# Antibody recognition of the cold shock-like protein CspC

Target, CspC from Escherichia coli: AKIKGQVKWFNESKGFGFITPADGSKDVFVHFSAIQGNGFKTLAEGQNVEFEIQDGQKGPAAVNVTAI

Starting antibody Fv: VH: EVTLKESGPALVKPTQTLTLTCTFSGFSLLDDDMGGGWIRQPPGKALEWLANIYYPDFKDYNPSLKNRLTISKDTSKNQVVLTMTNMDPVDTATYYCARIRERVFDVWGQGTMVTVSS VL: DIQMTQSPSSLSASVGDRVTITCLASEDIDKYLAWYQQKPGKAPKLLIYAASTLQSGVPSRFSGSGSGTDYTLTISSLQPEDFATYYCQQFASEPYTFGGGTKVEIK

A model of the two together, with the target as the first chain:
């Protein structure tokens, strides 16, 4: 199920950052390859997004990330 | 010290499937800003990107080869594996694996020459 | 796909010369470009990423510049160990394409 959140920070050169879920749950790792859309995949601090969570070995990771 | 080493067959017959393994030393594929990729270079020709894999398991493929390529990793062995189906003599090349950092290939393996012929 | 047109395809130069290699992208790549050096029989080596950032351990005579579609690798004073083939690669969108290469030979 899709979850709403806000980008906490995203490093464009490294290609990753964290999203703060709107439901108050733990911040979620996001890699640029999880971002949906055409062109260069990046996110801005404070950007509103929808995403799904997938478990990774170092904790949850966002997948299917779209801007809203 | 970070090193990468490709392993796999030097000779493959047309139509066979190629499997190449890249073993990483000196860092872990569990690192959030790291990944692994494969690039090939036919003799005397330019480099061609094949596929990338990133933490935790995101994958990118060259669209022109997407139906023939599969990239995977085994984090317990610190390995990245490339499989390429239906090999043809035009696929004869040196195959390199490389570490992805800062979205670029910052460390390369020595490469392995794969010849496709009858 | 973003095409990377690299020029010249080859050049001859003397030790001490200033060498300039150009890479032209078919669309804006916003400085998501890397430069690699490859010597015969060897794997490529990263020189520059993000168009202008020098990789650790790479001599300062190498520099990168450019924006949009036009990018340049400069070697300010060519050394004997710099005779090699140089490739650019864009990382703006898949497929992550390389230029055709520039072979730098001794004059």
């Amino acid at each position: 199920a899709k979850i709403k959140g806000q980008v906490k920070w995203f490093n464009e050169s490294k290609g990753f950052g964290f999203i703060t879920p709107a439901d108050g749950s733990k911040d979620v790792f996001v890699h640029f390859s999880a971002i949906q859309g055409n062109g260069f995949k990046t996110l801005a601090e404070g950007q509103n997004v929808e995403f799904e969570i997938q478990d990774g070995q170092k904790g949850p990771a966002a997948v299917n990330v779209t801007a809203i | 010290e970070v090193t990468l080493k490709e392993s796999g067959p030097a000779l493959v017959k047309p139509t066979q499937t190629l499997t190449l393994t890249c073993t990483f030393s000196g860092f872990s594929l569990l690192d959030d800003d790291m990944g692994g990729g494969w690039i090939r270079q036919p003799p005397g020709k330019a480099l061609e990107w094949l596929a990338n894999i990133y933490y935790p398991d995101f994958k990118d493929y060259n669209p022109s080869l997407k139906n023939r390529l599969t990239i995977s990793k085994d984090t317990s062995k610190n390995q990245v594996v490339l499989t390429m189906t239906n090999m043809d003599p035009v696929d004869t090349a040196t195959y390199y694996c490389a570490r992805i950092r800062e979205r670029v290939f910052d460390v390369w393996g020595q490469g392995t020459m794969v010849t496709v012929s009858s | 796909d973003i095409q990377m047109t690299q020029s010249p395809s080859s050049l001859s130069a003397s030790v001490g010369d200033r060498v300039t290699i150009t890479c032209l992208a078919s669309e804006d790549i916003d400085k998501y470009l890397a430069w690699y050096q490859q010597k015969p029989g060897k794997a490529p080596k990263l020189l520059i990423y993000a168009a202008s950032t020098l990789q650790s351990g790479v001599p300062s005579r190498f520099s990168g510049s450019g924006s949009g579609t036009d990018y340049t690798l400069t070697i300010s004073s060519l050394q004997p160990e710099d005779f090699a083939t140089y490739y650019c690669q864009q990382f703006a969108s898949e497929p992550y394409t390389f230029g055709g290469g520039t072979k730098v030979e001794i004059k």

The site on CspC centers on strands bearing Phe16, Phe29 and His31, next to a short helical turn of Phe32, Ser33 and Ala34. The surrounding loops supply another aromatic ring, Phe40, and the charges of Glu12, Lys14, Lys41 and Lys58.

Antibody residues carry the prefix H: or L: for the heavy or light chain, and target residues carry none. Numbering is sequential along each chain. All structures and binding outcomes here are computer predictions rather than measurements.

## Design 1: H:D32P and H:E102G

Combining H:D32P in CDR-H1 with H:E102G in CDR-H3 is computed to be neutral relative to the start. Neither antibody adopts a reliable position on CspC, so there are no contacts to interpret.

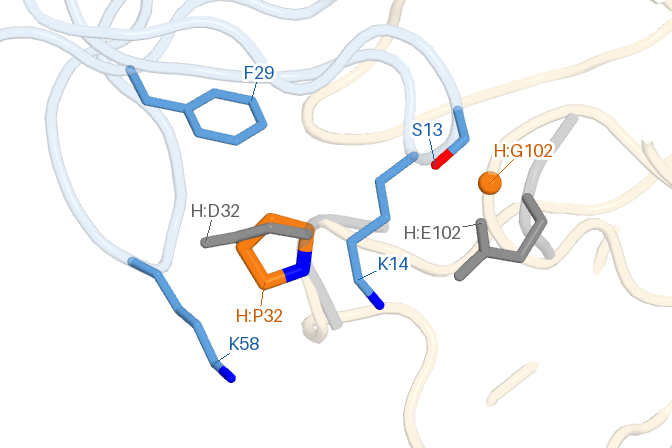
H:D32P and H:E102G near Ser13, Lys14, Phe29 and Lys58, with old side chains gray, new ones orange and target residues blue. Here and below, any dashes link polar atoms that lie close in one sampled model; the description keeps to bonds found in a majority of the models.

## Design 2: H:L30H

The CDR-H1 edit H:L30H makes no appreciable computed difference. The binding mode remains uncertain with either side chain, and the starting sequence is kept.

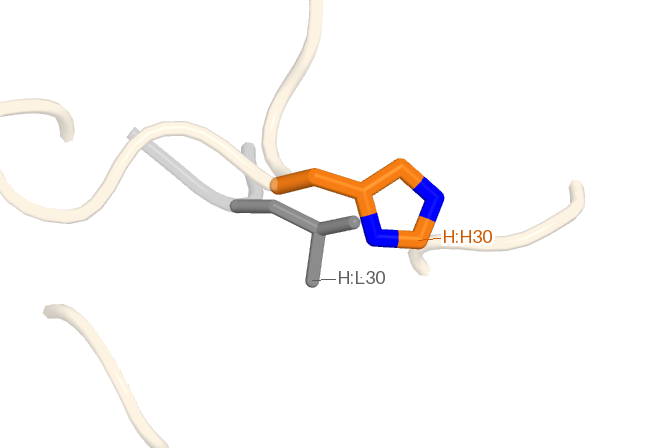
H:L30H, with the old binder laid onto the new pose and no target residue near enough to draw.

## Design 3: H:E102G and L:A92Y

Together, H:E102G and L:A92Y are computed to be strongly favorable, and both are carried forward. A defined complex appears, with L:Tyr92 of CDR-L3 lying against Gly39 and Phe40, while H:Gly102 grazes Ser13, Lys14 and Phe32. An aromatic ring can plausibly cover the Gly39–Phe40 surface better than alanine's methyl group. H:E102G brings no gain in design 1, which points toward the tyrosine, although neither edit is tested alone.

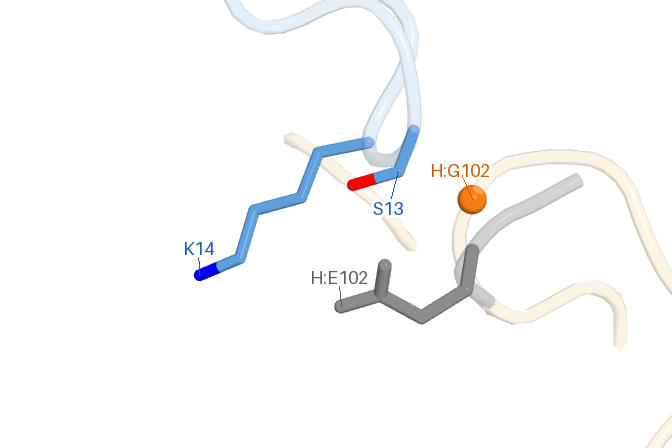
H:E102G beside target Ser13 and Lys14.

## Design 4: L:Y92F and L:Y96L

The pair L:Y92F and L:Y96L is computed to be unfavorable against the best design so far. L:Phe92 still meets Gly39 and Phe40, but L:Leu96 loses the tyrosine's faint contact with Phe32. A new salt bridge from H:Asp33 to Lys14 evidently does not compensate. Either edit could carry the cost, and both tyrosines stay.

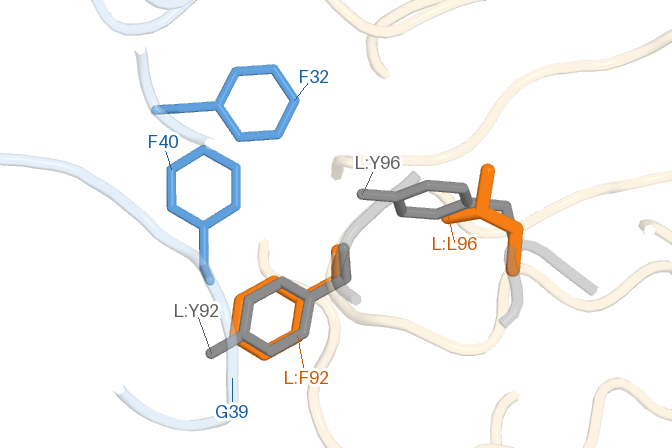
L:Y92F and L:Y96L with target Phe32, Gly39 and Phe40.

## Design 5: L:F91Y

On its own, L:F91Y is computed to be favorable and is retained. The edit adds only a hydroxyl to this CDR-L3 ring, which just brushes Phe40 before and after. The contacts do not explain the gain.

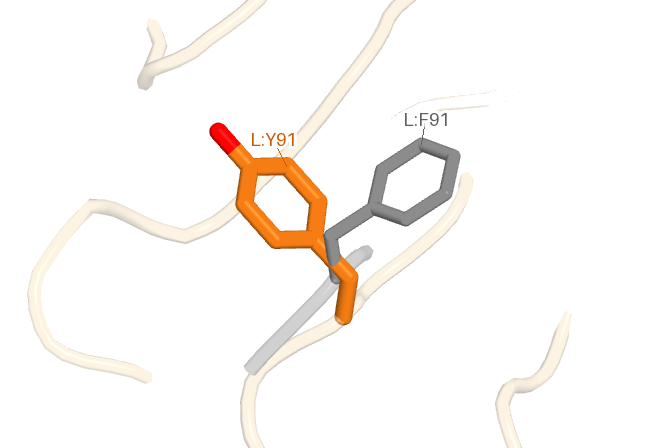
L:F91Y, with no target residue within drawing distance.

## Design 6: H:Y54N and H:P56H

In CDR-H2, H:Y54N with H:P56H is computed to be strongly unfavorable. H:Tyr54 spans His31, Phe32 and Ser33, whereas the smaller asparagine reaches only His31, albeit with a hydrogen bond. H:His56 keeps proline's contact with Phe29 but trades Ala61 for Lys58, and H:Asp32 leaves Phe16 and Phe29. Poorer coverage of the aromatic surface, or the loss of proline's rigidity, may be responsible.

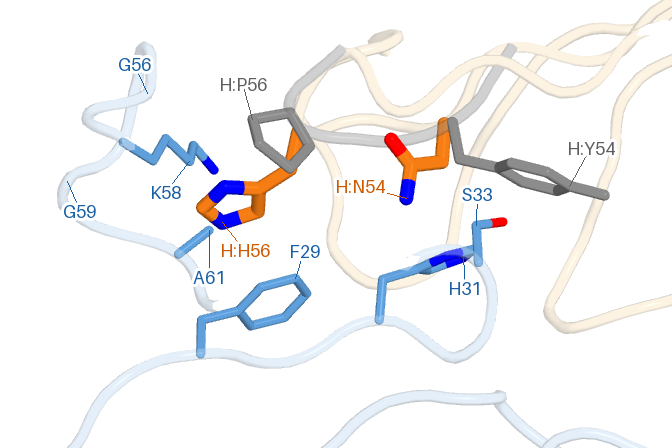
H:Y54N and H:P56H among target Phe29, His31, Ser33, Lys58 and Ala61.

## Design 7: H:D32L, H:F58T and H:G102K

The set H:D32L, H:F58T and H:G102K is computed to be slightly favorable, and all are kept. H:Leu32 rests against Phe29 and Lys58, giving up aspartate's Phe16 contact and its salt bridge to Lys58, which H:Asp31 takes over. H:Thr58 lacks phenylalanine's reach to His31 and Val63 but hydrogen-bonds to Ser33, and H:Lys102 lies against Lys14. The small gain may be the balance of these exchanges.

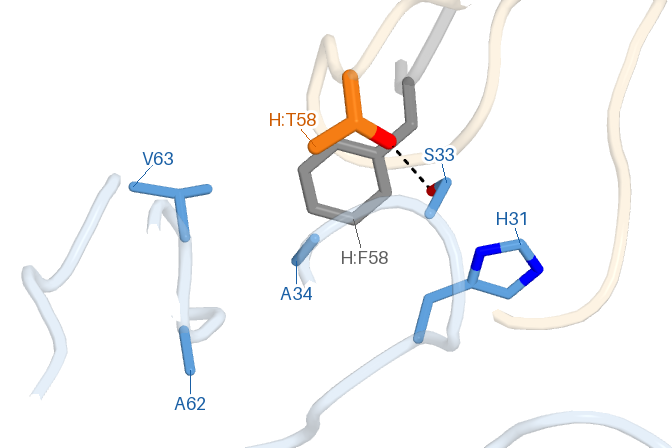
H:F58T near target His31, Ser33, Ala34 and Val63.

## Design 8: H:D33M

H:D33M is computed to be neutral and is not adopted. Methionine touches Phe16 as aspartate does, while the bridge from H:Asp31 to Lys58 disappears. A more hydrophobic side chain is not automatically an advantage beside an aromatic ring.

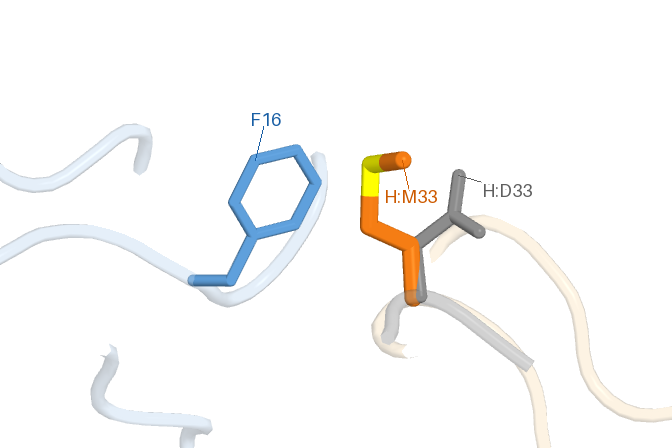
H:D33M next to target Phe16.

## Design 9: H:L30D, H:T58F and L:Y32K

The computed effect of H:L30D, H:T58F and L:Y32K is unfavorable. H:Asp30 replaces leucine's packing against Gln57 and Lys58 with a backbone hydrogen bond to Lys58. H:Phe58 regains His31 and Val63 at the expense of the Ser33 hydrogen bond, and L:Lys32 of CDR-L1 pairs with Glu12. Removing the leucine is a plausible cost, but this design alone cannot separate the edits.

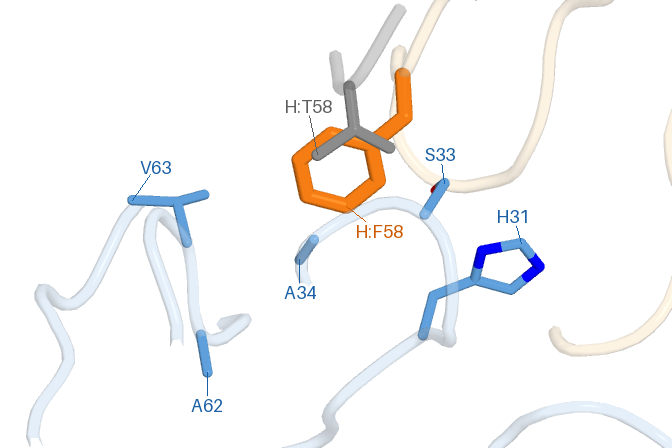
H:T58F with target His31, Ser33, Ala34 and Val63.

## Design 10: H:L32P and L:Y32K

With H:L32P and L:Y32K, predicted binding is essentially unchanged. H:Pro32 keeps Phe29 and exchanges Lys58 for Phe16. L:Lys32 stays against Phe40 and adds a salt bridge to Glu12, while H:Asp31 loses its own to Lys58. Gains and losses may cancel.

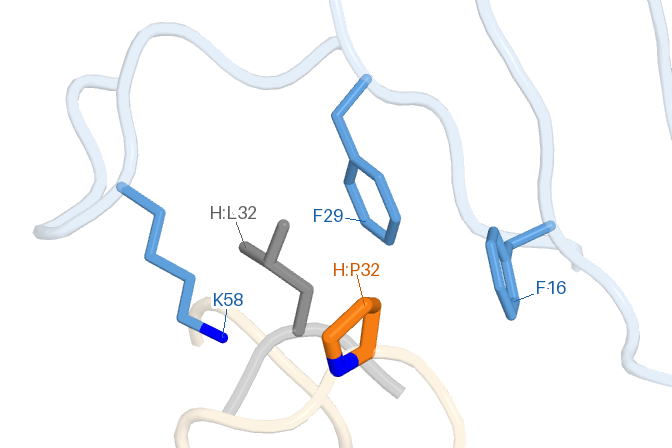
H:L32P near target Phe16, Phe29 and Lys58.

## Design 11: L:Y32R

Alone, L:Y32R is computed to be neutral. Arginine preserves tyrosine's contact with Phe40 and pairs with Glu12, and the backbones of L:Tyr92 and Phe40 form a hydrogen bond. The H:Asp31 bridge is again lost. The new ion pair may do little more than repay that loss and the cost of displacing water.

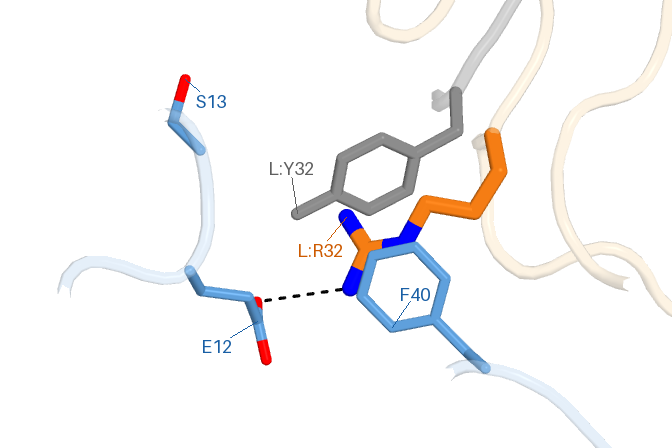
L:Y32R beside target Glu12, Ser13 and Phe40.

## Design 12: H:T58F and L:Y32K

Pairing H:T58F with L:Y32K leaves computed binding about level with design 7, still the best design so far. H:Phe58 trades Ser33 for His31 and Val63, and L:Lys32 bridges to Glu12. Design 9 differs from this one only by H:L30D, which implicates that edit in the earlier loss.

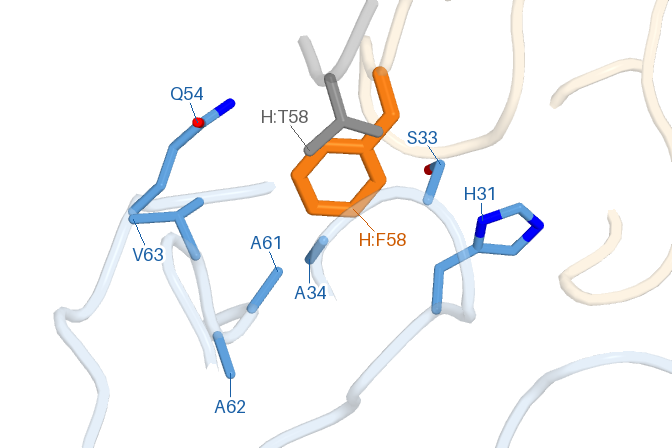
H:T58F among target His31, Ser33, Ala34, Gln54 and Val63.

## Design 13: H:L30S, H:L32D and L:Y92F

Applying H:L30S, H:L32D and L:Y92F is computed to be unfavorable. H:Ser30 hydrogen-bonds to Gln57 and H:Asp32 still meets Phe29, but neither touches Lys58. The leucines may better suit that lysine's long hydrocarbon stem. L:Phe92 keeps its Phe40 contact, though the missing hydroxyl could also contribute.

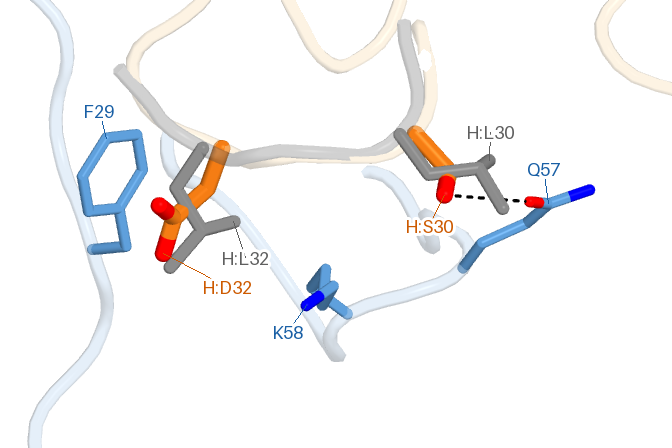
H:L30S and H:L32D with target Phe29, Gln57 and Lys58.

## Design 14: H:D60L and L:Y32K

H:D60L together with L:Y32K is computed to be favorable, and both are carried forward. In CDR-H2, H:Leu60 gives up aspartate's salt bridge to Lys41 and settles against Ser33. L:Lys32 pairs with Glu12 while still touching Phe40. Since no earlier design with L:Y32K improves, the leucine is the likelier source, perhaps because it is easier to bury than a carboxylate. The edits could also act jointly.

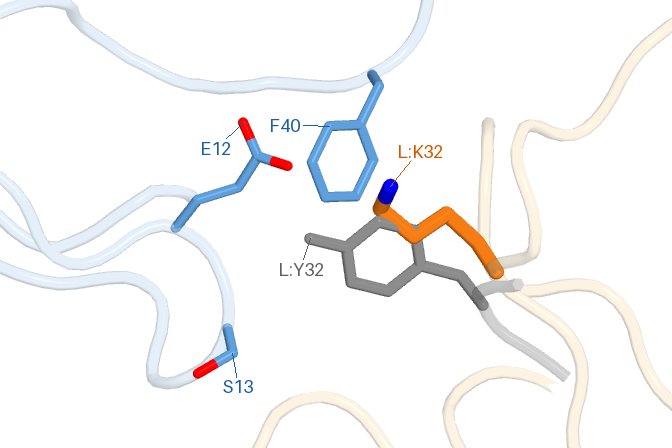
L:Y32K beside target Glu12, Ser13 and Phe40.

## Design 15: H:L30S, H:D33V and H:L60Y

For H:L30S, H:D33V and H:L60Y, the computed outcome is unfavorable. H:Val33 adds contact with Phe29, and H:Tyr60 reaches Lys41 and hydrogen-bonds to the Ser33 backbone. However, H:Ser30 loses Gln57, H:Tyr55 leaves Phe29, and H:Thr58 no longer hydrogen-bonds to Ser33. The new contacts may displace more useful ones.

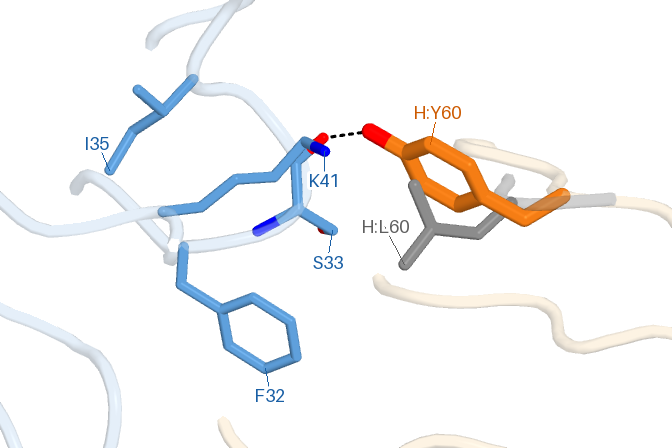
H:L60Y near target Phe32, Ser33, Ile35 and Lys41.

## Design 16: H:Y55F and L:S93N

The edits H:Y55F and L:S93N are computed to be unfavorable. H:Phe55 keeps Phe29 and Lys58 as neighbors but loses Gly56 and the tyrosine's hydrogen bonds to the backbone of Lys58 and Gly59. H:Leu30 and H:Leu32 also release that loop. L:Asn93 gains a hydrogen bond to the Gly39 backbone, so the lost hydroxyl seems the more probable cause.

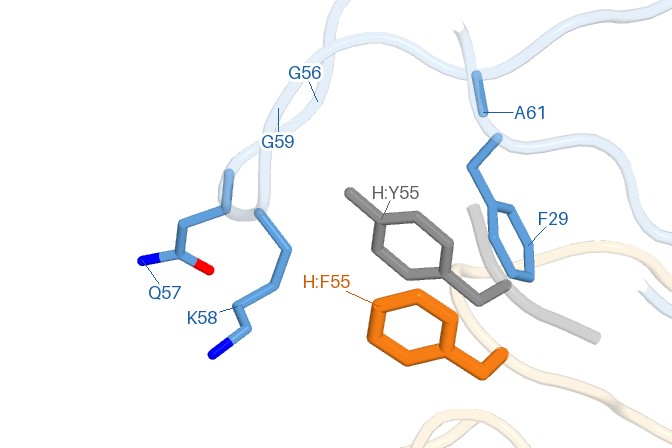
H:Y55F with target Phe29, Ala61 and the loop from Gly56 to Gly59.

## Design 17: H:T58K

The single edit H:T58K is computed to be unfavorable. Lysine still touches Ser33 but loses threonine's hydrogen bond and its Ala34 contact, and H:Leu60 parts from Ser33. Since threonine and phenylalanine both seem tolerated, lysine's charge or flexibility is a likelier problem than the missing bond alone.

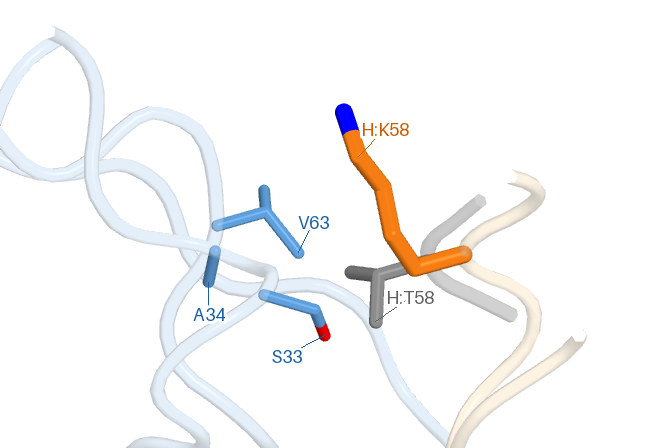
H:T58K beside target Ser33, Ala34 and Val63.

## What CspC wants from a binder

Design 14 ranks highest in the series, with a confidently modelled interface and predicted binding far better than the start. It carries H:D32L, H:F58T, H:D60L, H:E102K, L:Y32K, L:F91Y and L:A92Y.

Its sequence: VH: EVTLKESGPALVKPTQTLTLTCTFSGFSLLDLDMGGGWIRQPPGKALEWLANIYYPDTKLYNPSLKNRLTISKDTSKNQVVLTMTNMDPVDTATYYCARIRKRVFDVWGQGTMVTVSS VL: DIQMTQSPSSLSASVGDRVTITCLASEDIDKKLAWYQQKPGKAPKLLIYAASTLQSGVPSRFSGSGSGTDYTLTISSLQPEDFATYYCQQYYSEPYTFGGGTKVEIK

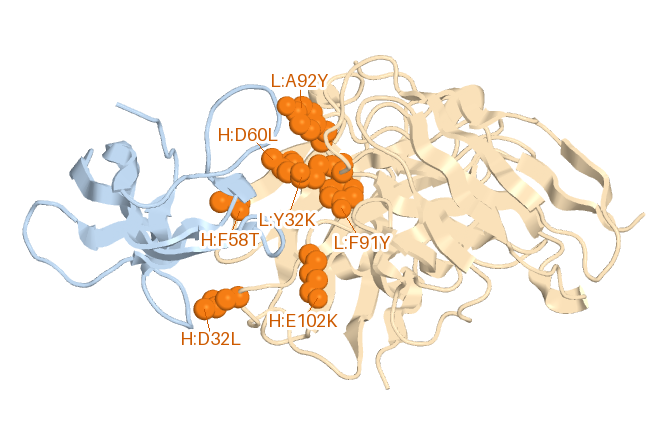
The whole final complex, with CspC pale blue, the antibody pale orange and side chains that differ from the start as orange spheres.

The predictions favor tyrosines against the target's aromatic surface: L:Tyr92 at Gly39 and Phe40, H:Tyr54 at His31 and Phe32, and H:Tyr55 at Phe29, where it also bonds to the nearby loop backbone. Tyrosine is preferred at L:91 too, for reasons the contacts leave open. H:Arg103, never varied, lies against Phe32 and Phe40 and hydrogen-bonds to the target backbone.

Around these residues, the predictions favor leucine at H:30 beside Gln57 and Lys58, and probably at H:60 beside Ser33, with an uncharged residue at H:58. H:32 appears more permissive, and a positive residue at L:32 complements Glu12 without a clear benefit of its own. They argue against aspartate at H:30, lysine at H:58 and, on the evidence of combined edits, shrinking the interface tyrosines or removing their hydroxyls.